An antibody at this site has to cover two kinds of surface at once. One is a greasy patch of leucine, methionine and tryptophan on helices and a nearby loop. The other is a run of strands where glycines leave backbone exposed among charged side chains, so covering it means displacing water from polar groups. The target is a polyhydroxyalkanoic acid system family protein from Xenophilus, possibly just one domain of it. Every structure and binding outcome here comes from computational prediction, and none has been measured.

Target sequence: MSEIHIERPHNLGLPRARGVATQWMAQARERWGLQFEHEPAAAAATTSADGQEPEDRIRFGGMGAEGTVQVGATRFVVHLSLGGLMAALAPTVEEKMTRKLDALLVQEAAAGG

Starting antibody Fv: VH: QVQLQQSGAELVRPGTSVKISCKASGYEDPFYVDGWVKQRPGHGLEWIGDILMIIGETNYNEKFKGKATLTADTSSSTAYMQLSSLTSEDSAVYFCATFNLSGMYWGQGTTLTVSS VL: DIQMTQSSSSFSVSLGDRTTITCKASEDIGKNLAWFQQKPGNAPRLLISGASFLQTGVPSRFSGSGSGKDYTLSITSLQTEDVATYYCQQTKVDLFTFGGGTKLEIK

Folding the sequences together gives this model.
Amino acid sequence: MSEIHIERPHNLGLPRARGVATQWMAQARERWGLQFEHEPAAAAATTSADGQEPEDRIRFGGMGAEGTVQVGATRFVVHLSLGGLMAALAPTVEEKMTRKLDALLVQEAAAGG
Amino acid sequence: QVQLQQSGAELVRPGTSVKISCKASGYEDPFYVDGWVKQRPGHGLEWIGDILMIIGETNYNEKFKGKATLTADTSSSTAYMQLSSLTSEDSAVYFCATFNLSGMYWGQGTTLTVSS
Amino acid sequence: DIQMTQSSSSFSVSLGDRTTITCKASEDIGKNLAWFQQKPGNAPRLLISGASFLQTGVPSRFSGSGSGKDYTLSITSLQTEDVATYYCQQTKVDLFTFGGGTKLEIK
Repeated sequence: MSEIHIERPHNLGLPRARGVATQWMAQARERWGLQFEHEPAAAAATTSADGQEPEDRIRFGGMGAEGTVQVGATRFVVHLSLGGLMAALAPTVEEKMTRKLDALLVQEAAAGG
Repeated sequence: QVQLQQSGAELVRPGTSVKISCKASGYEDPFYVDGWVKQRPGHGLEWIGDILMIIGETNYNEKFKGKATLTADTSSSTAYMQLSSLTSEDSAVYFCATFNLSGMYWGQGTTLTVSS
Repeated sequence: DIQMTQSSSSFSVSLGDRTTITCKASEDIGKNLAWFQQKPGNAPRLLISGASFLQTGVPSRFSGSGSGKDYTLSITSLQTEDVATYYCQQTKVDLFTFGGGTKLEIK
């Protein structure tokens, strides 16, 4: 399995961060057919350690791929595992996912102004 | 719409080789895997091996090492499987199946009959 | 290699009933599990990926669940077009292996 980890700090706060996440997921759904669902409460420790603000946790996946998106007030974290020969695509997938997230974060910062 | 077209049915003699093709249309780029599946009458599905179209990297089921050889022509979006040293045990329907993150698509199948 | 076991080779069920088909992996596959439907003379059709993600165009009476080693395909309100053989497939590691298949028949 190849592992991809993307973390991006931001200063949007949770409501605006959720907006960015929604756009990022919509693009990922459109581009790659990925599907998303909230993690079951029993399976997730959704509260940050040390009493930090809660983060949303969303599972996503496709053929040969399993991942999560964590949406916080000050950061995004994307974790993705690629199996089989899909693991050889990890650098390309990581680059494309990172570019899309960065573009949306720039757009949101400009709009919020 | 991804569509896969396999080459036609083959009737061959034992000890010969055959090459089955799988042409894909509808992919925007070669970032997909082409896999091959064997199905004999009354049997389930066996994964033979697969090939990553962009770079030609392959994996083989150990059972099919030495039997199957996978190649790809990225410029024509066509994958090939060669089966060598054919015996009656190789008579089956062979499917190609391509996948990426978004899903999996299947060819129509190629029937191979190995007859003395 | 990860072995996939479908313990029942066939079921007979009545139209309109709910049925379940089970699949067991030899090791934890982390929801990297696909379900396929195959009718005679046709290629398999992907129904579900990621254990629970229903594919576009697949009727909502199909659903998948499970984690770890144990997975289930459920069909509610069974229809005549659901008569087929159903295969699970692990998609975690190289050589995506299939279960032996479960044939669904109408009484």

Numbering runs sequentially along each chain. Binder residues are marked heavy or light, and each trial is made on the working design, the best so far, and compared with it. At the start, the heavy chain mostly covers the greasy patch, while light CDR-L2 lies against the strands.

Trial 1 changes heavy Asn100 to Asp in CDR-H3, and the variant ranks worse. Either residue only grazes target Met63 and Met86, so the contacts don't explain the drop. Placing a charge beside two methionines may carry a desolvation cost that nothing repays.

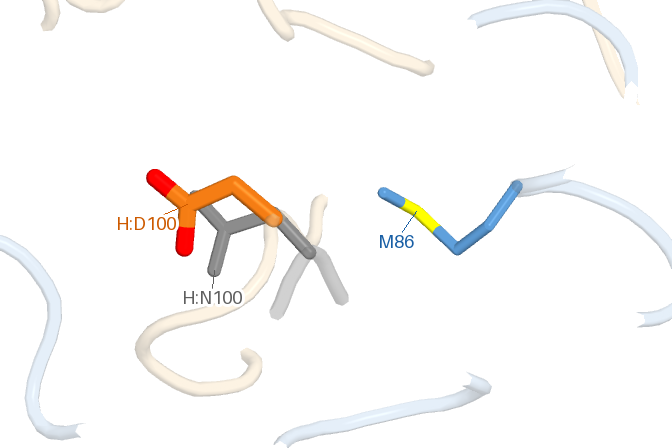
Heavy Asn100 to Asp near target Met86, with the old side chain gray, the new one orange and target residues blue. The close-ups each come from a single predicted structure, whose polar contacts are dashed; the discussion ignores those that don't recur across predictions.

Trial 2 pairs light Phe53 to Ser with light Leu54 to Thr, both in CDR-L2. The modelled interface deteriorates sharply, and no reliable pose emerges. Phe53 normally lies across target Gln35, Phe36, Glu37, Arg59 and Phe60, while Leu54 hydrogen bonds to Gln35 through its backbone. Thr keeps that backbone but Ser cannot replace a ring, so position 53 is the likelier cause, though the edits aren't separated.

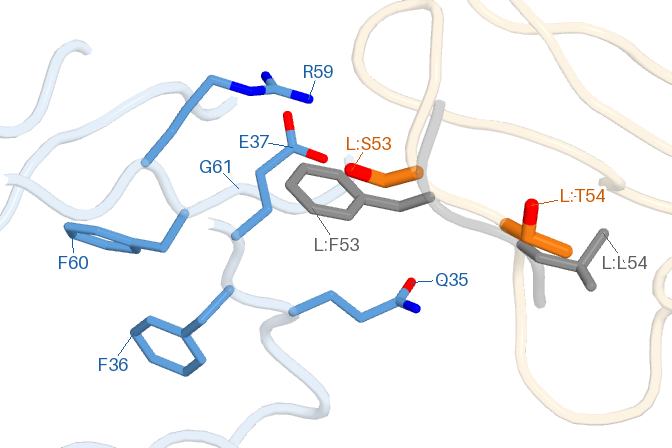
Light Phe53 to Ser and Leu54 to Thr, laid onto the earlier pose beside target Gln35 to Glu37 and Arg59 to Gly61.

Trial 3 combines heavy Asn59 to Lys with light Asn32 to Ser, and the predicted effect is neutral. In CDR-H2, Lys rests on target Leu85 as Asn does. In CDR-L1, Ser turns a glancing approach to target Ala65 and Glu66 into a hydrogen bond with Glu66, perhaps little better than the one water would supply. Neither edit is kept.

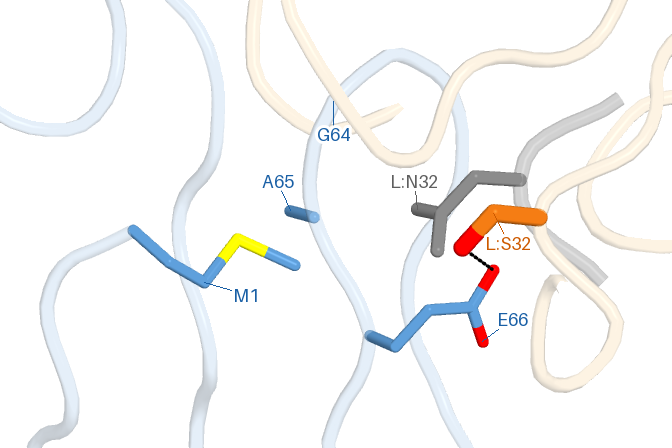
Light Asn32 to Ser with target Met1, Gly64, Ala65 and Glu66.

Trial 4 brings heavy Asn100 to Gln, light Lys31 to Gln, light Ala34 to Trp and light Thr91 to Tyr. It ranks far worse and cannot be placed on the target with confidence. The original Lys31 lies against target Arg59, and the other three just brush the Met63 loop. Large rings replacing Ala34 and Thr91 may crowd that loop, but no single edit can be blamed.

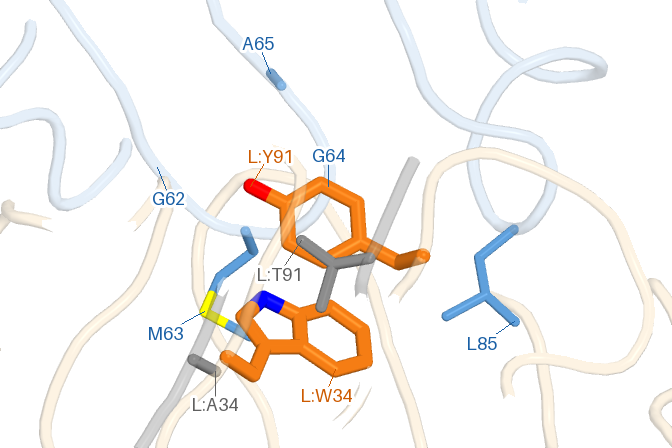
Light Thr91 to Tyr and Ala34 to Trp around target Gly62 to Ala65 and Leu85.

Trial 5, heavy Leu52 to Tyr with light Phe53 to Leu, is predicted to weaken binding greatly. Again the pose is uncertain. Heavy Leu52 ordinarily sits on target Leu85 and Leu89, where Tyr may be too bulky, and a branched Leu at light 53 may cover the strands less well than a flat ring. Either could be responsible.

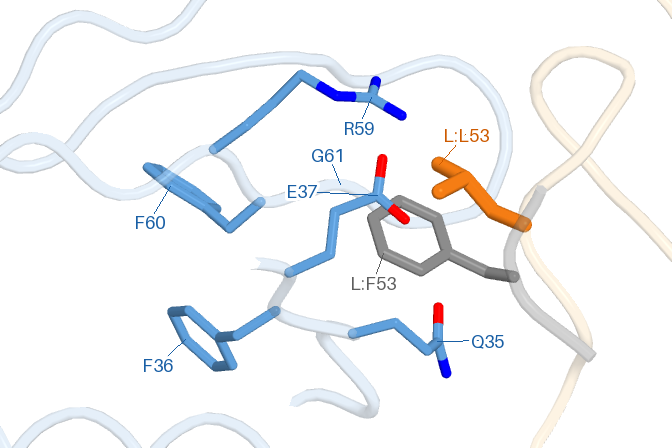
Light Phe53 to Leu beside target Gln35 to Glu37 and Arg59 to Gly61.

Trial 6 changes light Lys31 to Tyr in CDR-L1, and the modelled interface improves. Lys holds a positive charge close to target Arg59. Tyr keeps the packing on Arg59 without that repulsion, extends it to Glu66, and hydrogen bonds to Glu66 through its backbone. Light Asn32 also gains a bond to Glu66, while heavy Phe31 loses touch with target Thr92. Charge relief and broader packing probably both contribute, and Tyr31 joins the working design.

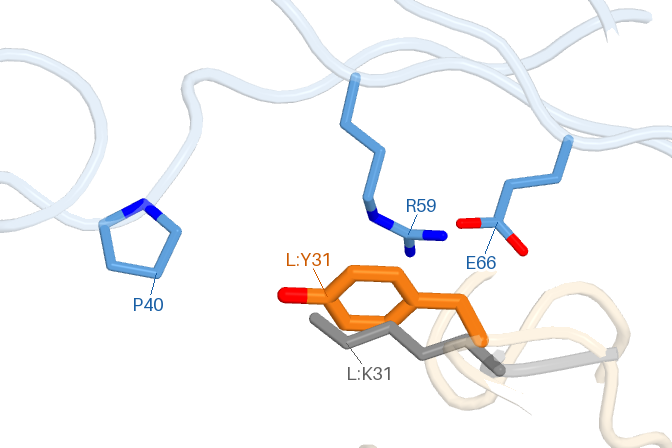
Light Lys31 to Tyr with target Pro40, Arg59 and Glu66.

Trial 7 takes light Asn32 to Asp, with a strongly negative predicted effect. The amide's hydrogen bond to target Glu66 gives way to two carboxylates close together, and heavy Val33 comes off target Met86. Since Asn and Asp have nearly the same shape, repulsion is the natural explanation, at least in this version of the interface.

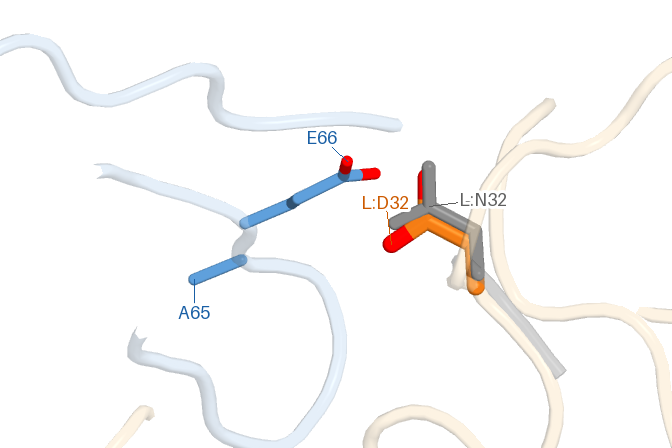
Light Asn32 to Asp next to target Ala65 and Glu66.

Trial 8 makes heavy Leu101 to Phe and light Asn32 to Phe, and the pair ranks better. In CDR-H3, Leu101 touches target Trp32, Met86 and Val93. Phe keeps those contacts and the backbone bond with Met63, and also reaches Leu34, Ala65 and Leu82, apparently filling a hydrophobic pocket more completely. Light Phe32 trades the Glu66 hydrogen bond for packing on target Met1, Gly64, Ala65, Glu66 and Ser81. Elsewhere, light Lys92 gains a backbone bond with target Gly84 and light Gln55 loses its bond to target Gln35. Both edits carry forward, although this trial can't divide the credit.

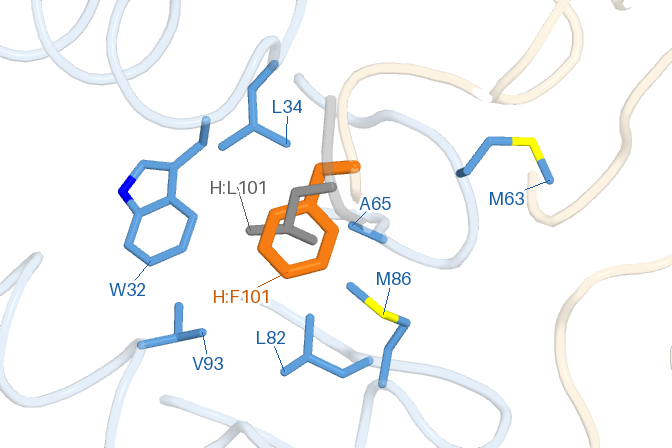
Heavy Leu101 to Phe among target Trp32, Leu34, Met63, Ala65, Leu82, Met86 and Val93.

In trial 9, light Phe32 to Asp leaves the ranking about the same. The ring's packing goes, a like charge again sits near target Glu66, and backbone bonds to target Trp32 and Gln35 drop out. The contacts don't explain why Asp costs so much less than in trial 7. Perhaps heavy Phe101 now anchors the complex well enough to absorb it. The working design keeps Phe32.

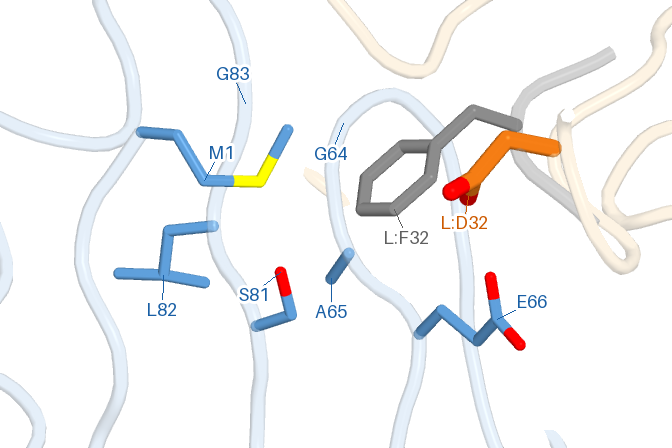
Light Phe32 to Asp with target Met1, Gly64 to Glu66 and Ser81 to Gly83.

Trial 10 changes light Phe53 to Gln, which is predicted to weaken binding substantially. Gln packs on target Gln35 and hydrogen bonds to its backbone, but gives up Phe36, Glu37, Arg59, Phe60 and Gly61. A new polar bond seems a poor exchange for a ring spanning two strands. This edit stands alone, so it supports the suspicion that losing Phe53 also hurts in trials 2 and 5.

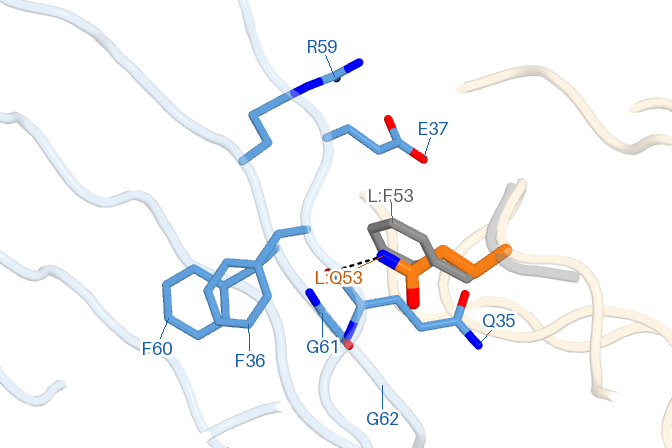
Light Phe53 to Gln against target Gln35 to Glu37 and Arg59 to Gly62.

Trial 11 returns light Phe32 to Asn, and the modelled interface is no better or worse. The hydrogen bond to target Glu66 comes back in place of the ring's packing. This undoes half of trial 8 at no clear cost, which points to heavy Phe101 as the main source of that gain. The working design is unchanged.

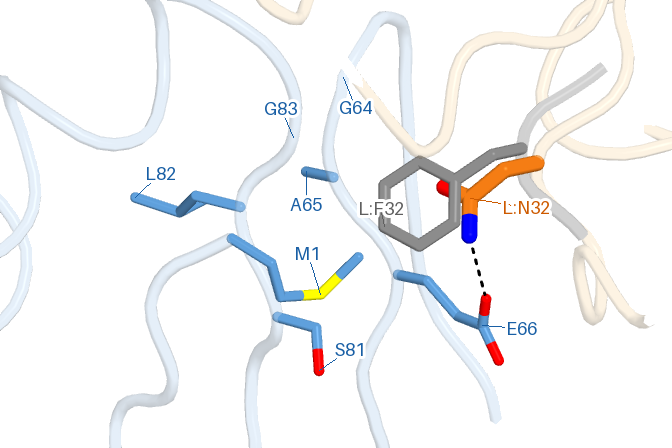
Light Phe32 to Asn with target Met1, Gly64 to Glu66 and Ser81 to Gly83.

With light Phe32 to Met in trial 12, the predicted effect is negligible. Met holds on to target Ala65, Glu66 and Ser81, leaves Met1 and Gly64, and picks up Leu82. With heavy Phe101 present, aromatic, flexible, polar and acidic side chains all fare similarly here, so a well-connected residue need not be an essential one. Phe32 stays.

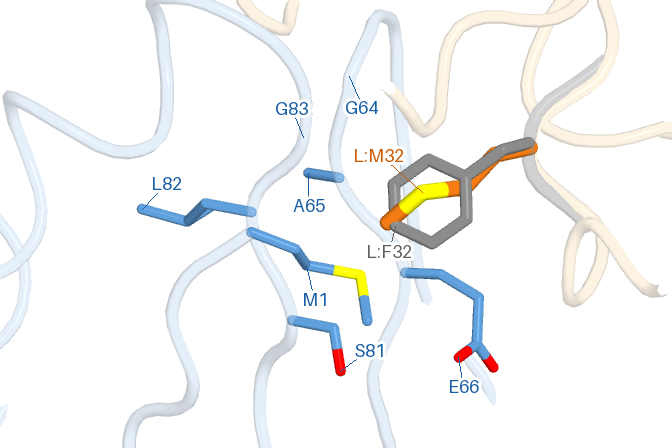
Light Phe32 to Met with target Met1, Gly64 to Glu66 and Ser81 to Gly83.

Trial 13 groups heavy Asp29 to Glu, heavy Asn59 to Asp, light Lys92 to Arg and light Val93 to Ile. It ranks about level and is not adopted. In CDR-H1, Glu29 loses the salt bridge that Asp makes with target Arg31, while Asp59 still rests on target Leu85. In CDR-L3, Arg92 leaves target Met1 but keeps the backbone bond with Gly84, and Ile93 adds another. These peripheral changes may be minor, or may cancel.

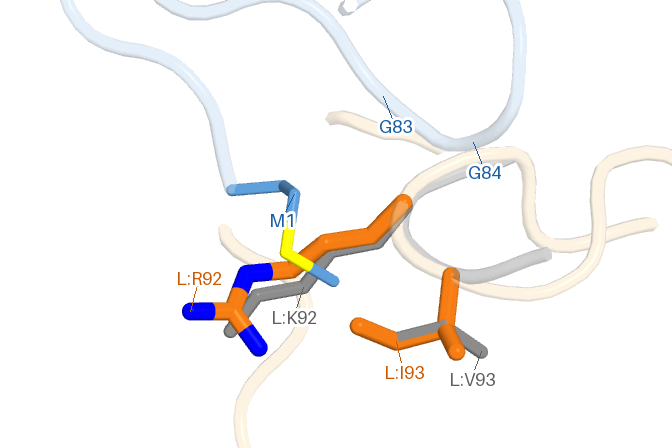
Light Lys92 to Arg and Val93 to Ile near target Met1, Gly83 and Gly84.

Trial 14 makes heavy Phe99 to Leu, heavy Asn100 to Arg, light Leu54 to Tyr and light Asp94 to Phe. The predicted effect is heavily negative. Leu99 shifts from target Met86 to Met63 and Leu85, and Leu85 exchanges heavy Asp50 and Glu57 for new partners, including light Thr91 and Phe96. Tyr54 keeps the backbone bond to target Gln35, whereas Phe94 loses even a faint touch on Gly84 and Leu85. Arg100 puts a charge by the methionines, echoing trial 1. That charge or the repacking could be at fault, but neither is isolated.

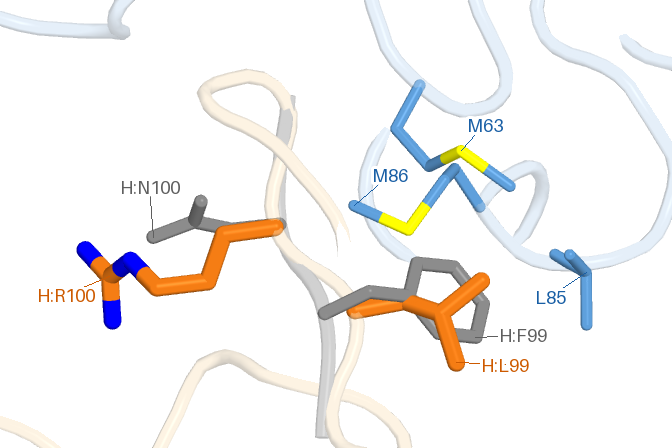
Heavy Phe99 to Leu and Asn100 to Arg beside target Met63, Leu85 and Met86.

Trial 15 combines heavy Phe31 to Leu, heavy Val33 to Ile, heavy Ile51 to Arg and light Phe32 to Pro, and it ranks worse. Heavy Leu31 keeps target Leu89 and swaps Thr92 for Trp32, Ile33 adds Met86 to its Leu85 contact, and Arg51 stays as distant from Leu85 as Ile. Pro32 retains only target Glu66, which light Tyr31 stops packing against. Other replacements at light 32 shed contacts harmlessly in this background, so proline's backbone constraint or a heavy chain edit, such as a charge at the usually buried position 51, is a more plausible cause.

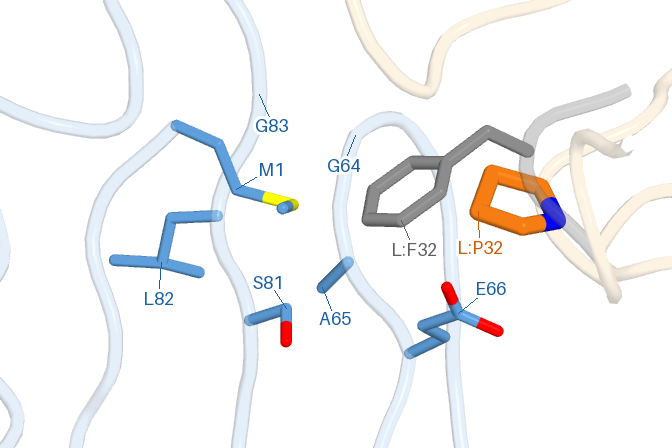
Light Phe32 to Pro with target Met1, Gly64 to Glu66 and Ser81 to Gly83.

Trial 16 brings heavy Phe99 to Tyr, light Gly30 to Trp, light Gly50 to Gln and light Leu54 to Val. Together they are predicted to strengthen binding. Gly50 offers only a backbone bond to target Arg59. Gln keeps it, packs on Gly62 and Ala65, and hydrogen bonds to both the Ala65 backbone and Glu66, a good use of a neutral amide beside exposed polar groups. Tyr99 touches target Met63 as well as Met86, Trp30 only skims Glu66 and Ser81, and Val54 preserves the backbone bond to Gln35. Light Tyr31 loses its backbone bond to Glu66. Gln50 changes the contacts most, but the gain belongs to the set, and all four are kept.

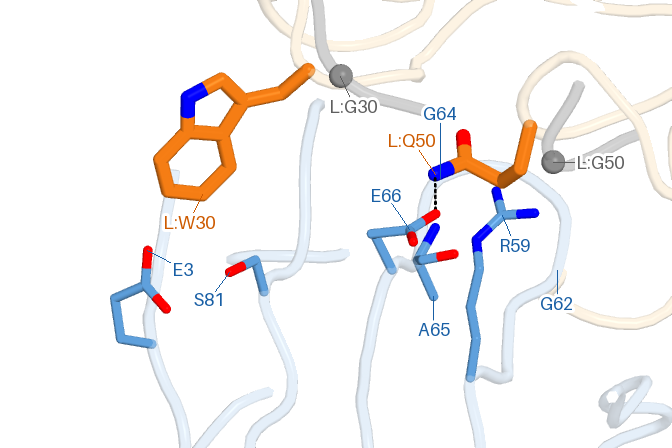
Light Gly50 to Gln and Gly30 to Trp with target Glu3, Arg59, Gly62, Gly64 to Glu66 and Ser81.

That makes the trial 16 design the best overall. It ranks far better than the start and has a confidently modelled interface, carrying heavy Tyr99 and Phe101 with light Trp30, Tyr31, Phe32, Gln50 and Val54.

Final design: VH: QVQLQQSGAELVRPGTSVKISCKASGYEDPFYVDGWVKQRPGHGLEWIGDILMIIGETNYNEKFKGKATLTADTSSSTAYMQLSSLTSEDSAVYFCATYNFSGMYWGQGTTLTVSS VL: DIQMTQSSSSFSVSLGDRTTITCKASEDIWYFLAWFQQKPGNAPRLLISQASFVQTGVPSRFSGSGSGKDYTLSITSLQTEDVATYYCQQTKVDLFTFGGGTKLEIK

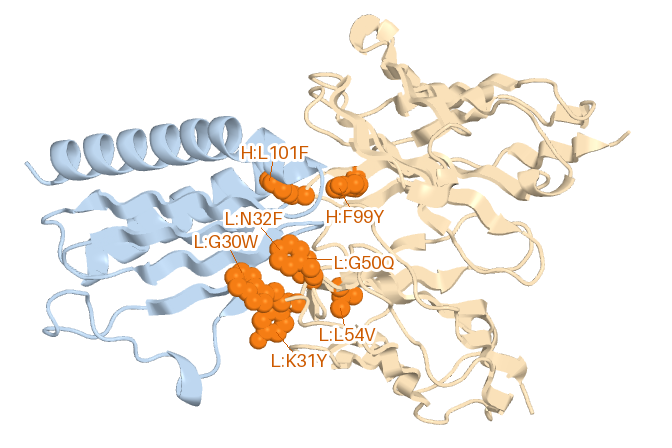
The whole final complex, with the target pale blue, the binder pale orange and side chains that differ from the start as orange spheres.

For this target, the predictions favor two aromatic anchors: light Phe53 across the strands carrying target Gln35 and Arg59, and heavy Phe101 in the pocket lined by target Trp32, Leu34, Leu82, Met86 and Val93. The best model also keeps heavy Phe31, Val33 and Leu52 on the helix bearing target Leu85 and Leu89, with a ring at heavy 99 over the methionines, though none of these is tested alone. Near target Arg59 and Glu66, the predictions favor neutral side chains that pack or hydrogen bond, such as light Tyr31 and, less certainly, Gln50. Light 32 is permissive once heavy Phe101 is in place, but Asp there is costly without it. They argue against removing the light 53 ring, keeping Lys at light 31 and putting a charge at heavy 100, and more tentatively against bulky rings at light 34 and 91 beside target Met63.